The chemical problem at this site was to cover a surface of mixed character, where acidic side chains lay among polar helix residues and a small nonpolar patch around a proline. The target was a heavy-metal-associated domain-containing protein from Lactobacillales, possibly a single domain of it, and the binder was an antibody Fv. Every structure and binding outcome described here was computed, not measured.

Target sequence: MKQVISIENMSCQNCAKHVTEQLKALPGVSQVEVSLEDNVAQVETNQEHSLQDYQAALEDTIYKAIAVN

Starting Fv: VH: EVQLVQSGAEVKKPGESLKISCKGSGYNVTLYWIGWVRQMPGKGLEWMGIIAFYNSEIRYSPSFQGQVTISADKSISTAYLQWSSLKASDTAMYYCARFKYRIGNYRFWGQGTLVTVSS VL: DIVMTQSPDSLAVSLGERATINCKSSQSLDDDDFGDSKLAWYQQKPGQPPKLLIYWASNRASGVPDRFSGSGSGTDFTLTISSLQAEDVAVYYCQQTLEYPLTFGQGTKVEIK

This is the structural model for those sequences.
């Protein structure tokens, strides 16, 4: 299944790589694609995650998950 | 607040069994792994292995494979480290730490469990 | 297994002076798909568990003072304490986080000269 997460403070390619790695640490996540232009991450997962789960995945970073669309 | 609380100090004799615990609170345990780290008296840190709560997947250091058993019970948010037959060389401080899979960010640590094995 | 070697084994530094600790890995900790090297630094004071200082070679963990900085890539890494404080007396460990087992360096003891 796919989930689309709105993320604040992503401004560079290094940001995209950091967000990708953090979201891949969540259980069941197989792929993550980040769009800096749209400020979203597309997550391919076999386990649905809540906004709180995505916030926890980014808790040690400057990036903030603000919505799951 | 994230906390990892370990079971109390143990004094054992060689050949005895032991199971020590690490209970997590203040976070969703199914999102993280618990790692175990040994520190022998006056020595450095040794990575022993990790376990995921969500599926009980385990990765051991080759140095500890077959020497200890790592397990978890997610219904009580607790990870375990156990020996079937202790040796004097198992005398050490044992720490648990919370870990994100493949990131290596051990930010939260338990207080440690001192295990003393002597004749 | 990736072997992590720290130098020096011990270091005496005057208050307010720079302390520099080196860590060398037996193979590169760079990940082609990842921007930062997979290397962490920890501080351990007597009777306490380790405390994370730096992750991914140069990223300061939350609550860690600005005087701590990490640098390096490939196989050579450095932890710098720009102005040593009395509370910085501890043993410091590097750890590679690229592949299992997640091995530690042997530690570097920092003392006040």
């Amino acid at each position: 299944m796919k989930q689309v997460i709105s993320i604040e403070n992503m401004s560079c390619q290094n940001c995209a790589k950091h967000v990708t790695e953090q979201l891949k640490a969540l259980p069941g996540v197989s792929q993550v694609e980040v769009s800096l232009e749209d400020n979203v991450a597309q997550v391919e997962t076999n386990q649905e995650h809540s906004l709180q789960d995505y916030q926890a995945a980014l808790e040690d970073t400057i990036y903030k998950a603000i919505a799951v669309n | 607040e994230v906390q990892l609380v370990q079971s109390g100090a143990e004094v054992k004799k060689p050949g005895e069994s032991l199971k020590i615990s690490c209970k997590g609170s203040g976070y969703n345990v199914t999102l993280y792994w618990i790692g175990w780290v040994r520190q022998m008296p006056g020595k450095g840190l040794e990575w022993m292995g990790i376990i995921a709560f969500y599926n009980s997947e385990i990765r051991y250091s080759p140095s500890f494979q077959g020497q200890v058993t790592i397990s978890a019970d997610k219904s009580i948010s607790t990870a375990y480290l156990q020996w079937s037959s202790l040796k004097a060389s198992d005398t050490a401080m044992y720490y648990c730490a919370r870990f994100k899979y493949r990131i290596g960010n051990y930010r939260f640590w338990g207080q440690g469990t001192l295990v003393t094995v002597s004749s | 297994d990736i072997v992590m070697t720290q130098s020096p084994d011990s270091l005496a530094v005057s208050l307010g002076e720079r302390a520099t600790i080196n860590c060398k890995s037996s193979q590169s900790l760079d990940d082609d798909d990842f921007g930062d090297s997979k290397l962490a630094w920890y501080q351990q004071k007597p009777g306490q568990p380790p405390k994370l200082l730096i992750y991914w070679a140069s990223n300061r963990a939350s609550g860690v003072p600005d005087r701590f900085s990490g640098s390096g890539s490939g196989t050579d890494f450095t932890l710098t304490i720009s102005s040593l404080q009395a509370e910085d007396v501890a043993v410091y460990y590097c750890q590679q986080t690229l592949e299992y087992p997640l091995t530690f360096g042997q530690g570097t003891k920092v003392e006040i000269k």

Numbering ran sequentially along each chain. Binder residues are marked heavy or light, and all others belong to the target. Each candidate was built on the baseline, the best design up to that point.

The first replacement, heavy Y32N, was expected to weaken the complex. In CDR-H1, heavy Tyr32 had hydrogen-bonded to Glu59 and the Ala56 backbone. The candidate could not be placed reliably on the target, perhaps because asparagine, though polar, was too short to reach those partners.

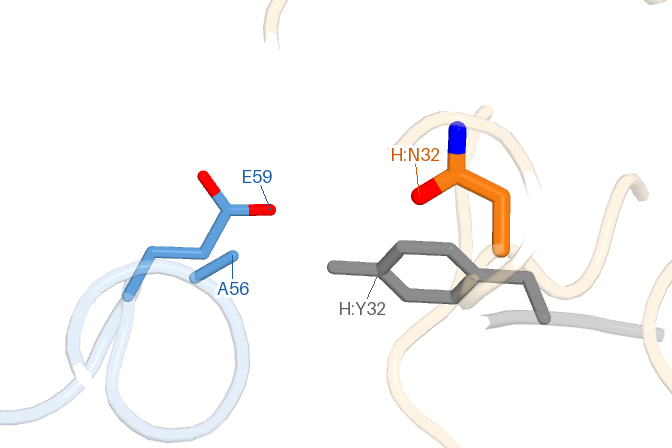
Heavy Y32N near target Ala56 and Glu59, with the old side chain gray, the new one orange and target residues blue. The close-ups each come from a single predicted structure, whose polar contacts are dashed; only those that persist from model to model count as bonds in the text.

With heavy Y54R in place, the target was predicted to be engaged less well than by the baseline. Heavy Tyr54, in CDR-H2, had rested against Pro27, and the arginine version gave no dependable binding mode. A flexible, charged chain was probably a poor substitute for an aromatic face against proline.

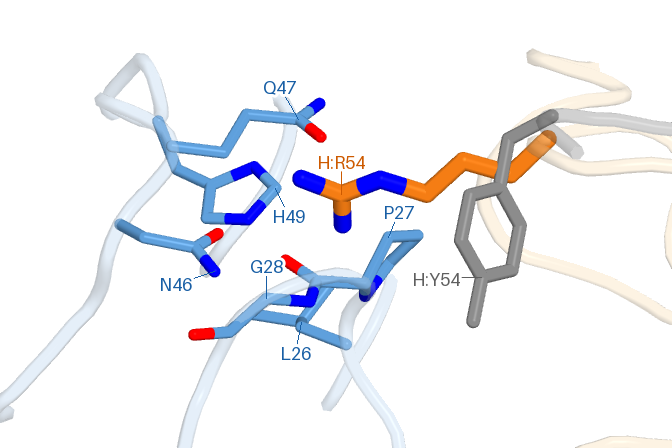
Heavy Y54R overlaid on the earlier pose, near target Leu26, Pro27 and Gly28.

Heavy R98W with heavy N105H, both in CDR-H3, was a predicted loss for binding. Heavy Arg98 had formed a salt bridge with Glu59, while heavy Asn105 only grazed Asp60. The modelled pose became uncertain. Losing the charge pair was a plausible cause, but the two replacements were not separated.

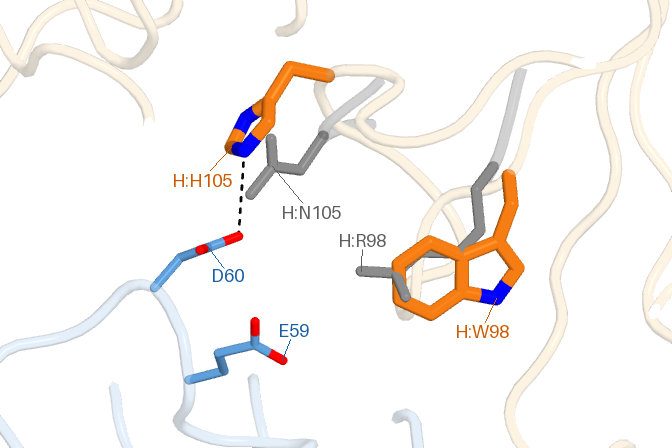
Heavy R98W and N105H near target Glu59 and Asp60.

Heavy K100N with light F34D was expected to weaken binding. Heavy Lys100, in CDR-H3, had paired with Asp60 and hydrogen-bonded to Gln22 and the Ala57 backbone. Light Phe34, in CDR-L1, had lain against His18 and Glu21. No trustworthy pose emerged, and either change could have been responsible.

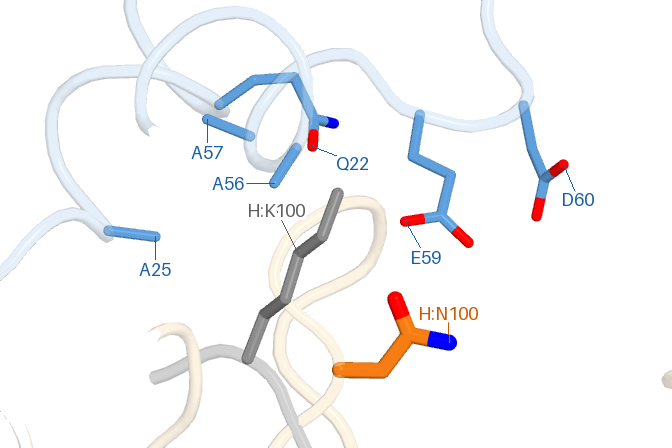
Heavy K100N near target Gln22, Ala57 and Asp60.

When introduced into this binder, light Y55M improved predicted binding and gave a new baseline. This framework position traded a hydrogen bond to the Asp60 backbone for packing against that residue. The light Asp32 backbone gained a hydrogen bond to Lys17, although light Asp33 came near the like-charged Glu21. Flexible methionine may have let the light chain settle more comfortably.

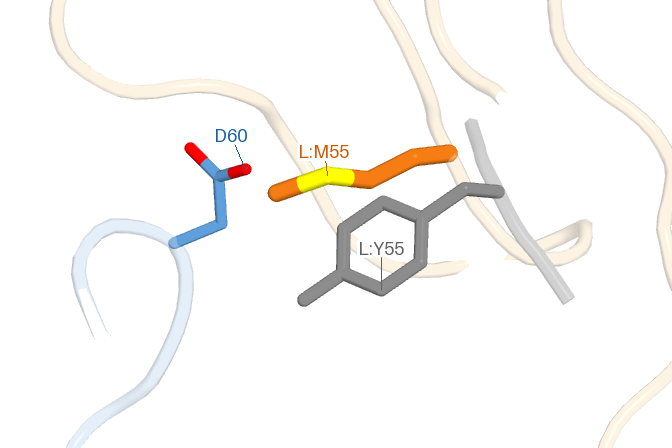
Light Y55M beside target Asp60.

Heavy K100Q was expected to weaken the complex greatly. Heavy Lys100 had still linked Gln22, Ala57 and Asp60, and with glutamine the model found no convincing arrangement. In this baseline, where heavy Arg107 only brushed Asp60, the lysine's salt bridge may have been hard to spare.

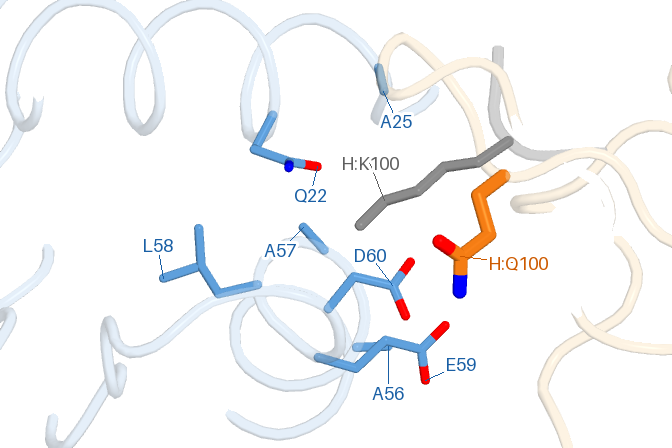
Heavy K100Q overlaid on the earlier pose, near target Gln22, Ala57 and Asp60.

With heavy N28Q in place, modelled engagement was far poorer than the baseline's. Heavy Asn28, in CDR-H1, had hydrogen-bonded to Asp53, and the candidate lacked a reliable pose. An extra methylene could have misplaced the amide, though that contact hardly explained so large an effect.

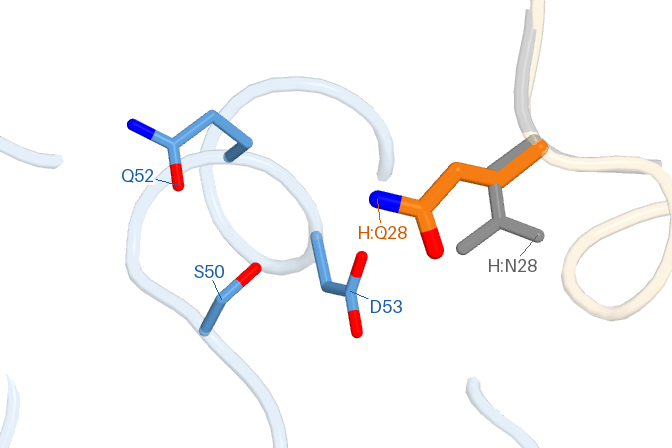
Heavy N28Q overlaid on the earlier pose, near target Ser50, Gln52 and Asp53.

Heavy R98S was a large predicted loss for binding. Serine had neither the charge nor the length to keep the salt bridge to Glu59, and the complex could not be modelled with confidence. This single replacement strengthened the inference that heavy Arg98 served as an anchor.

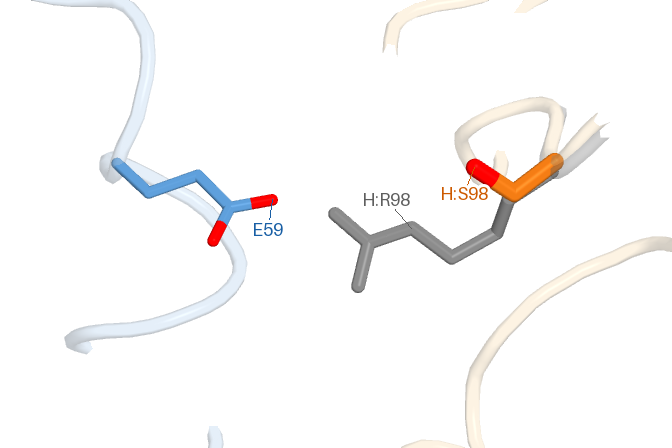
Heavy R98S overlaid on the earlier pose, near target Glu59.

Light F34D, now alone, was expected to weaken binding. Light Phe34 had packed against His18 and Glu21, with a backbone hydrogen bond to His18. The aspartate instead touched Lys17 and sat near Glu21, which light Asp36 also approached. Light Lys38 gained a salt bridge to Glu21, but lost aromatic packing and crowded negative charge probably outweighed it.

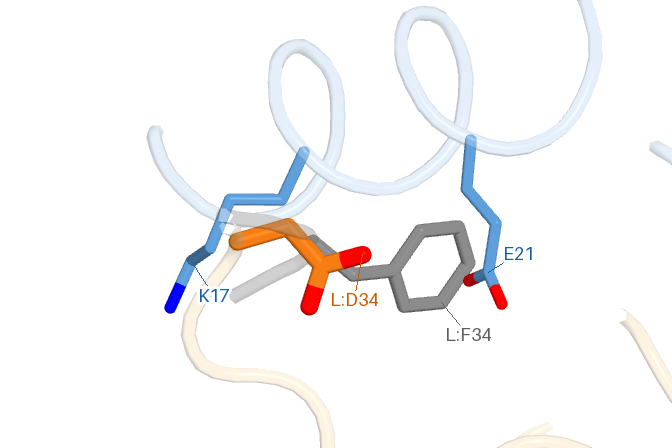
Light F34D near target Lys17 and Glu21, with the old binder overlaid on the new pose.

When introduced into the baseline, heavy Y54K severely impaired predicted binding. The ring against Pro27 was removed, and no credible pose remained. Lysine and arginine had now both fared poorly here, suggesting that the proline suited a ring better than a long cation.

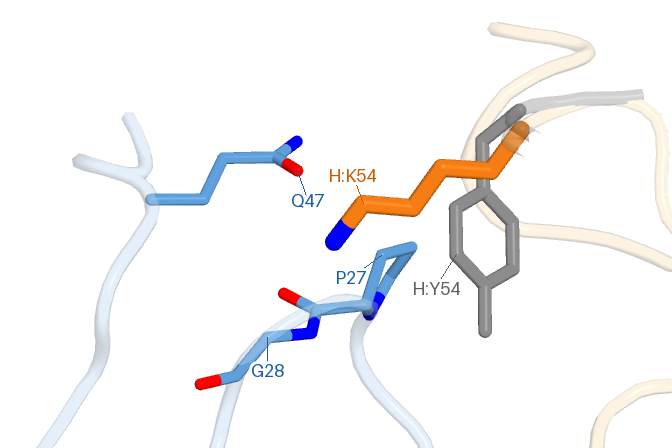
Heavy Y54K overlaid on the earlier pose, near target Pro27, Gly28 and Gln47.

Together, heavy K100Q, heavy R107N and light F34D were expected to weaken the complex greatly. They removed the lysine's polar network, the arginine's marginal touch on Asp60 and the ring against His18 and Glu21, leaving the pose unresolved. Since heavy K100Q and light F34D had each been unfavorable alone, little could be inferred about heavy R107N.

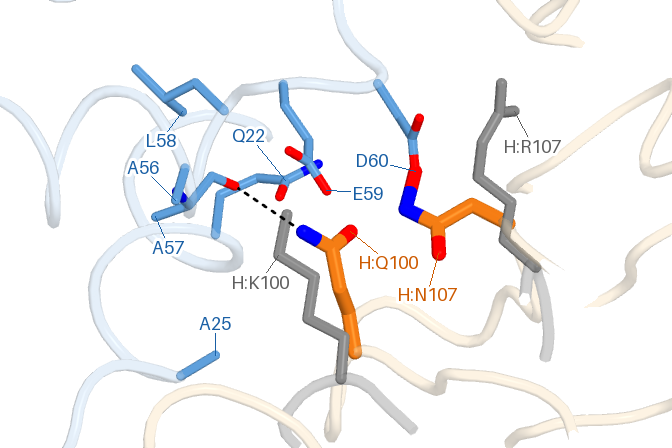
Heavy K100Q and R107N near target Gln22, Glu59 and Asp60.

With heavy F99G, G104N and R107N in CDR-H3, the target was predicted to be engaged better, and this candidate became the baseline. Heavy Asn107 hydrogen-bonded to Glu59 and Asp60, whereas the arginine had scarcely reached Asp60. Heavy Ile103 gained packing on Ala25, while light Phe34 lost it on His18. Heavy positions 99 and 104 made no lasting target contact before or after, but may have reshaped the loop, so the credit remained shared.

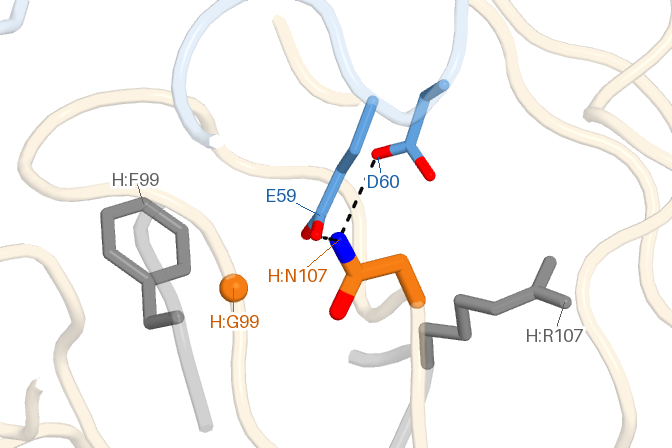
Heavy R107N and F99G near target Glu59 and Asp60.

Heavy L31Y with light N59D and light S62T was a predicted loss for binding. In CDR-H1, heavy Tyr31 kept the leucine's packing on Leu26, Pro27 and Asp53 and added hydrogen bonds to His49 and Asp53. In CDR-L2, light Thr62 newly touched Asp60, while light position 59 stayed marginal to His18. These richer contacts did not explain the decline.

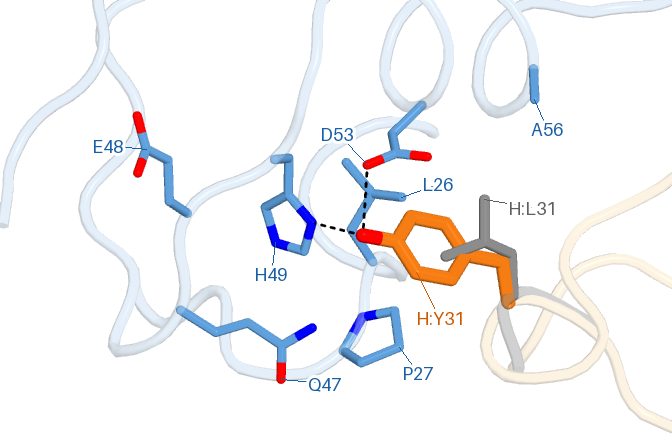
Heavy L31Y near target Leu26, Pro27, His49 and Asp53.

Heavy T30A with light F34D was expected to weaken binding. Heavy position 30, in CDR-H1, only skimmed Pro27 either way. Light position 34 exchanged packing on Thr20 and Glu21 for contact with Lys17, again setting a carboxylate near Glu21, and heavy Asn107 lost its hydrogen bond to Glu59. The result resembled that of light F34D alone, although the alanine could have contributed.

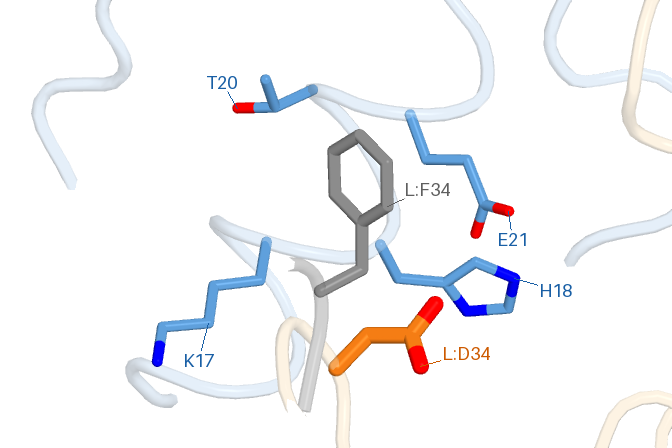
Light F34D near target Lys17, Thr20 and Glu21.

When introduced into this baseline, heavy K100L improved predicted binding and was carried forward. Leucine gave up the lysine's salt bridge and hydrogen bonds and packed on Ala25 and Ala57, whose methyl groups suited a nonpolar neighbor. Light Phe34 regained His18, and light Asp36 hydrogen-bonded to that histidine and no longer crowded Glu21. With heavy Asn107 now holding Asp60, the lysine's charge may have become dispensable.

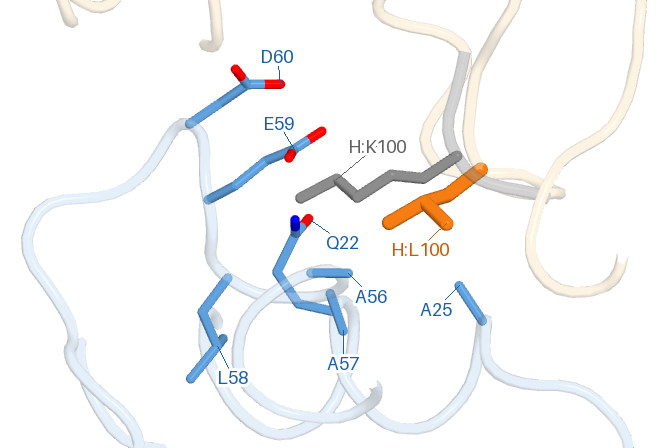
Heavy K100L near target Ala25, Ala57 and Asp60.

Heavy L100Q with heavy N105R was expected to strengthen the complex, and the pair entered the baseline. Heavy Gln100 exchanged the alanine packing for hydrogen bonds to Glu59 and the Ala56 backbone. Heavy position 105, previously without a steady contact, now hydrogen-bonded to Gln22 and formed a salt bridge with Asp60, much as heavy Lys100 once had. That handover might explain why glutamine was accommodated here, although neither replacement was isolated in this baseline. Heavy Asn28 lost its bond to Asp53.

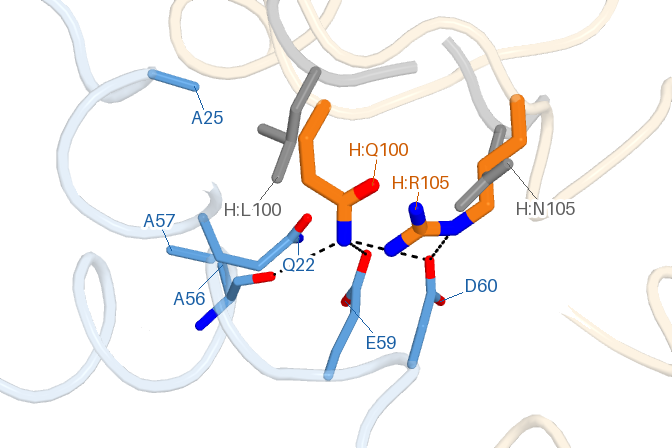
Heavy L100Q and N105R near target Gln22, Ala56, Glu59 and Asp60.

With heavy Y101R, heavy R102L and light N59L in place, predicted engagement fell far below the baseline's. In CDR-H3, heavy position 101 lost its packing on Pro27, and heavy position 102 lost Ala25 and a hydrogen bond to the Lys24 backbone. Light position 59 remained peripheral to His18. The heavy Arg105 salt bridge to Asp60 and the heavy Gln100 bond to Ala56 also disappeared, suggesting a wider disturbance of the loop.

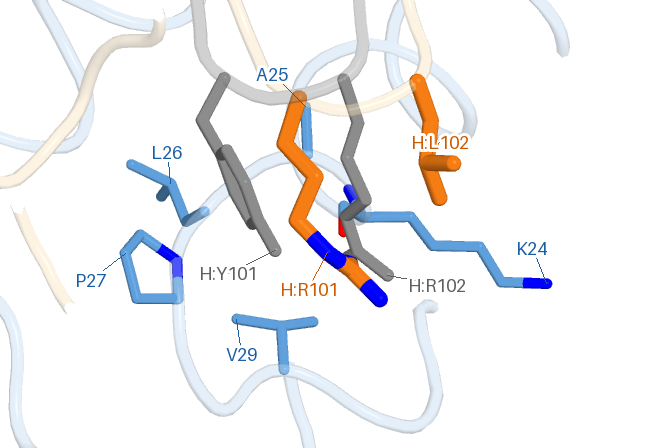
Heavy Y101R and R102L near target Lys24, Ala25 and Pro27.

The best design overall was therefore the baseline carrying light Y55M and heavy F99G, K100Q, G104N, N105R and R107N. Its interface was modelled with confidence, and its predicted binding was far better than that of the starting Fv.

Final Fv: VH: EVQLVQSGAEVKKPGESLKISCKGSGYNVTLYWIGWVRQMPGKGLEWMGIIAFYNSEIRYSPSFQGQVTISADKSISTAYLQWSSLKASDTAMYYCARGQYRINRYNFWGQGTLVTVSS VL: DIVMTQSPDSLAVSLGERATINCKSSQSLDDDDFGDSKLAWYQQKPGQPPKLLIMWASNRASGVPDRFSGSGSGTDFTLTISSLQAEDVAVYYCQQTLEYPLTFGQGTKVEIK

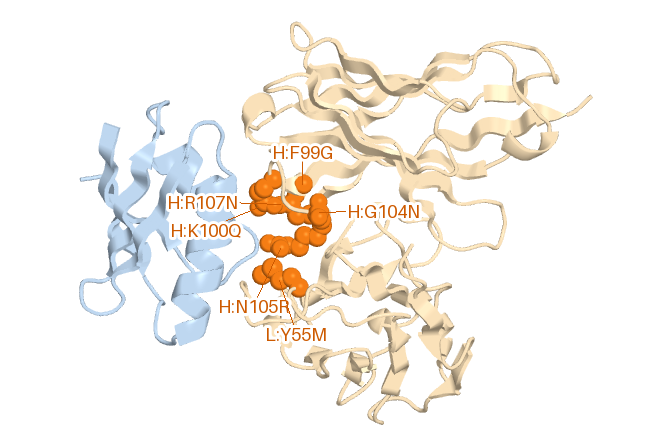
The final complex, with the target pale blue, the binder pale orange and side chains that differ from the start as orange spheres.

Overall, the predictions favored meeting Glu59 and Asp60 with well-placed cations, heavy Arg98 and Arg105, supported by neutral hydrogen-bond donors at heavy Tyr32, Gln100 and Asn107. Heavy position 100 depended on its surroundings, accepting leucine or glutamine in designs where other side chains held Asp60. Around Pro27 and Ala25, the favored arrangement combined the rings of heavy Tyr54 and Tyr101 with heavy Leu31 and Ile103, while heavy Arg102 reached the Lys24 backbone. His18 and Glu21 were best served by the aromatic light Phe34 and Trp56, with light Lys38 supplying a countercharge, and methionine was preferred to tyrosine at light position 55 beside Asp60.

The predictions disfavored cations in place of the rings on Pro27, a carboxylate at light position 34, shortening heavy Tyr32 or Arg98, lengthening heavy Asn28, and removing the charge facing Asp60 without another partner in place. Added contacts alone did not guarantee better predicted binding.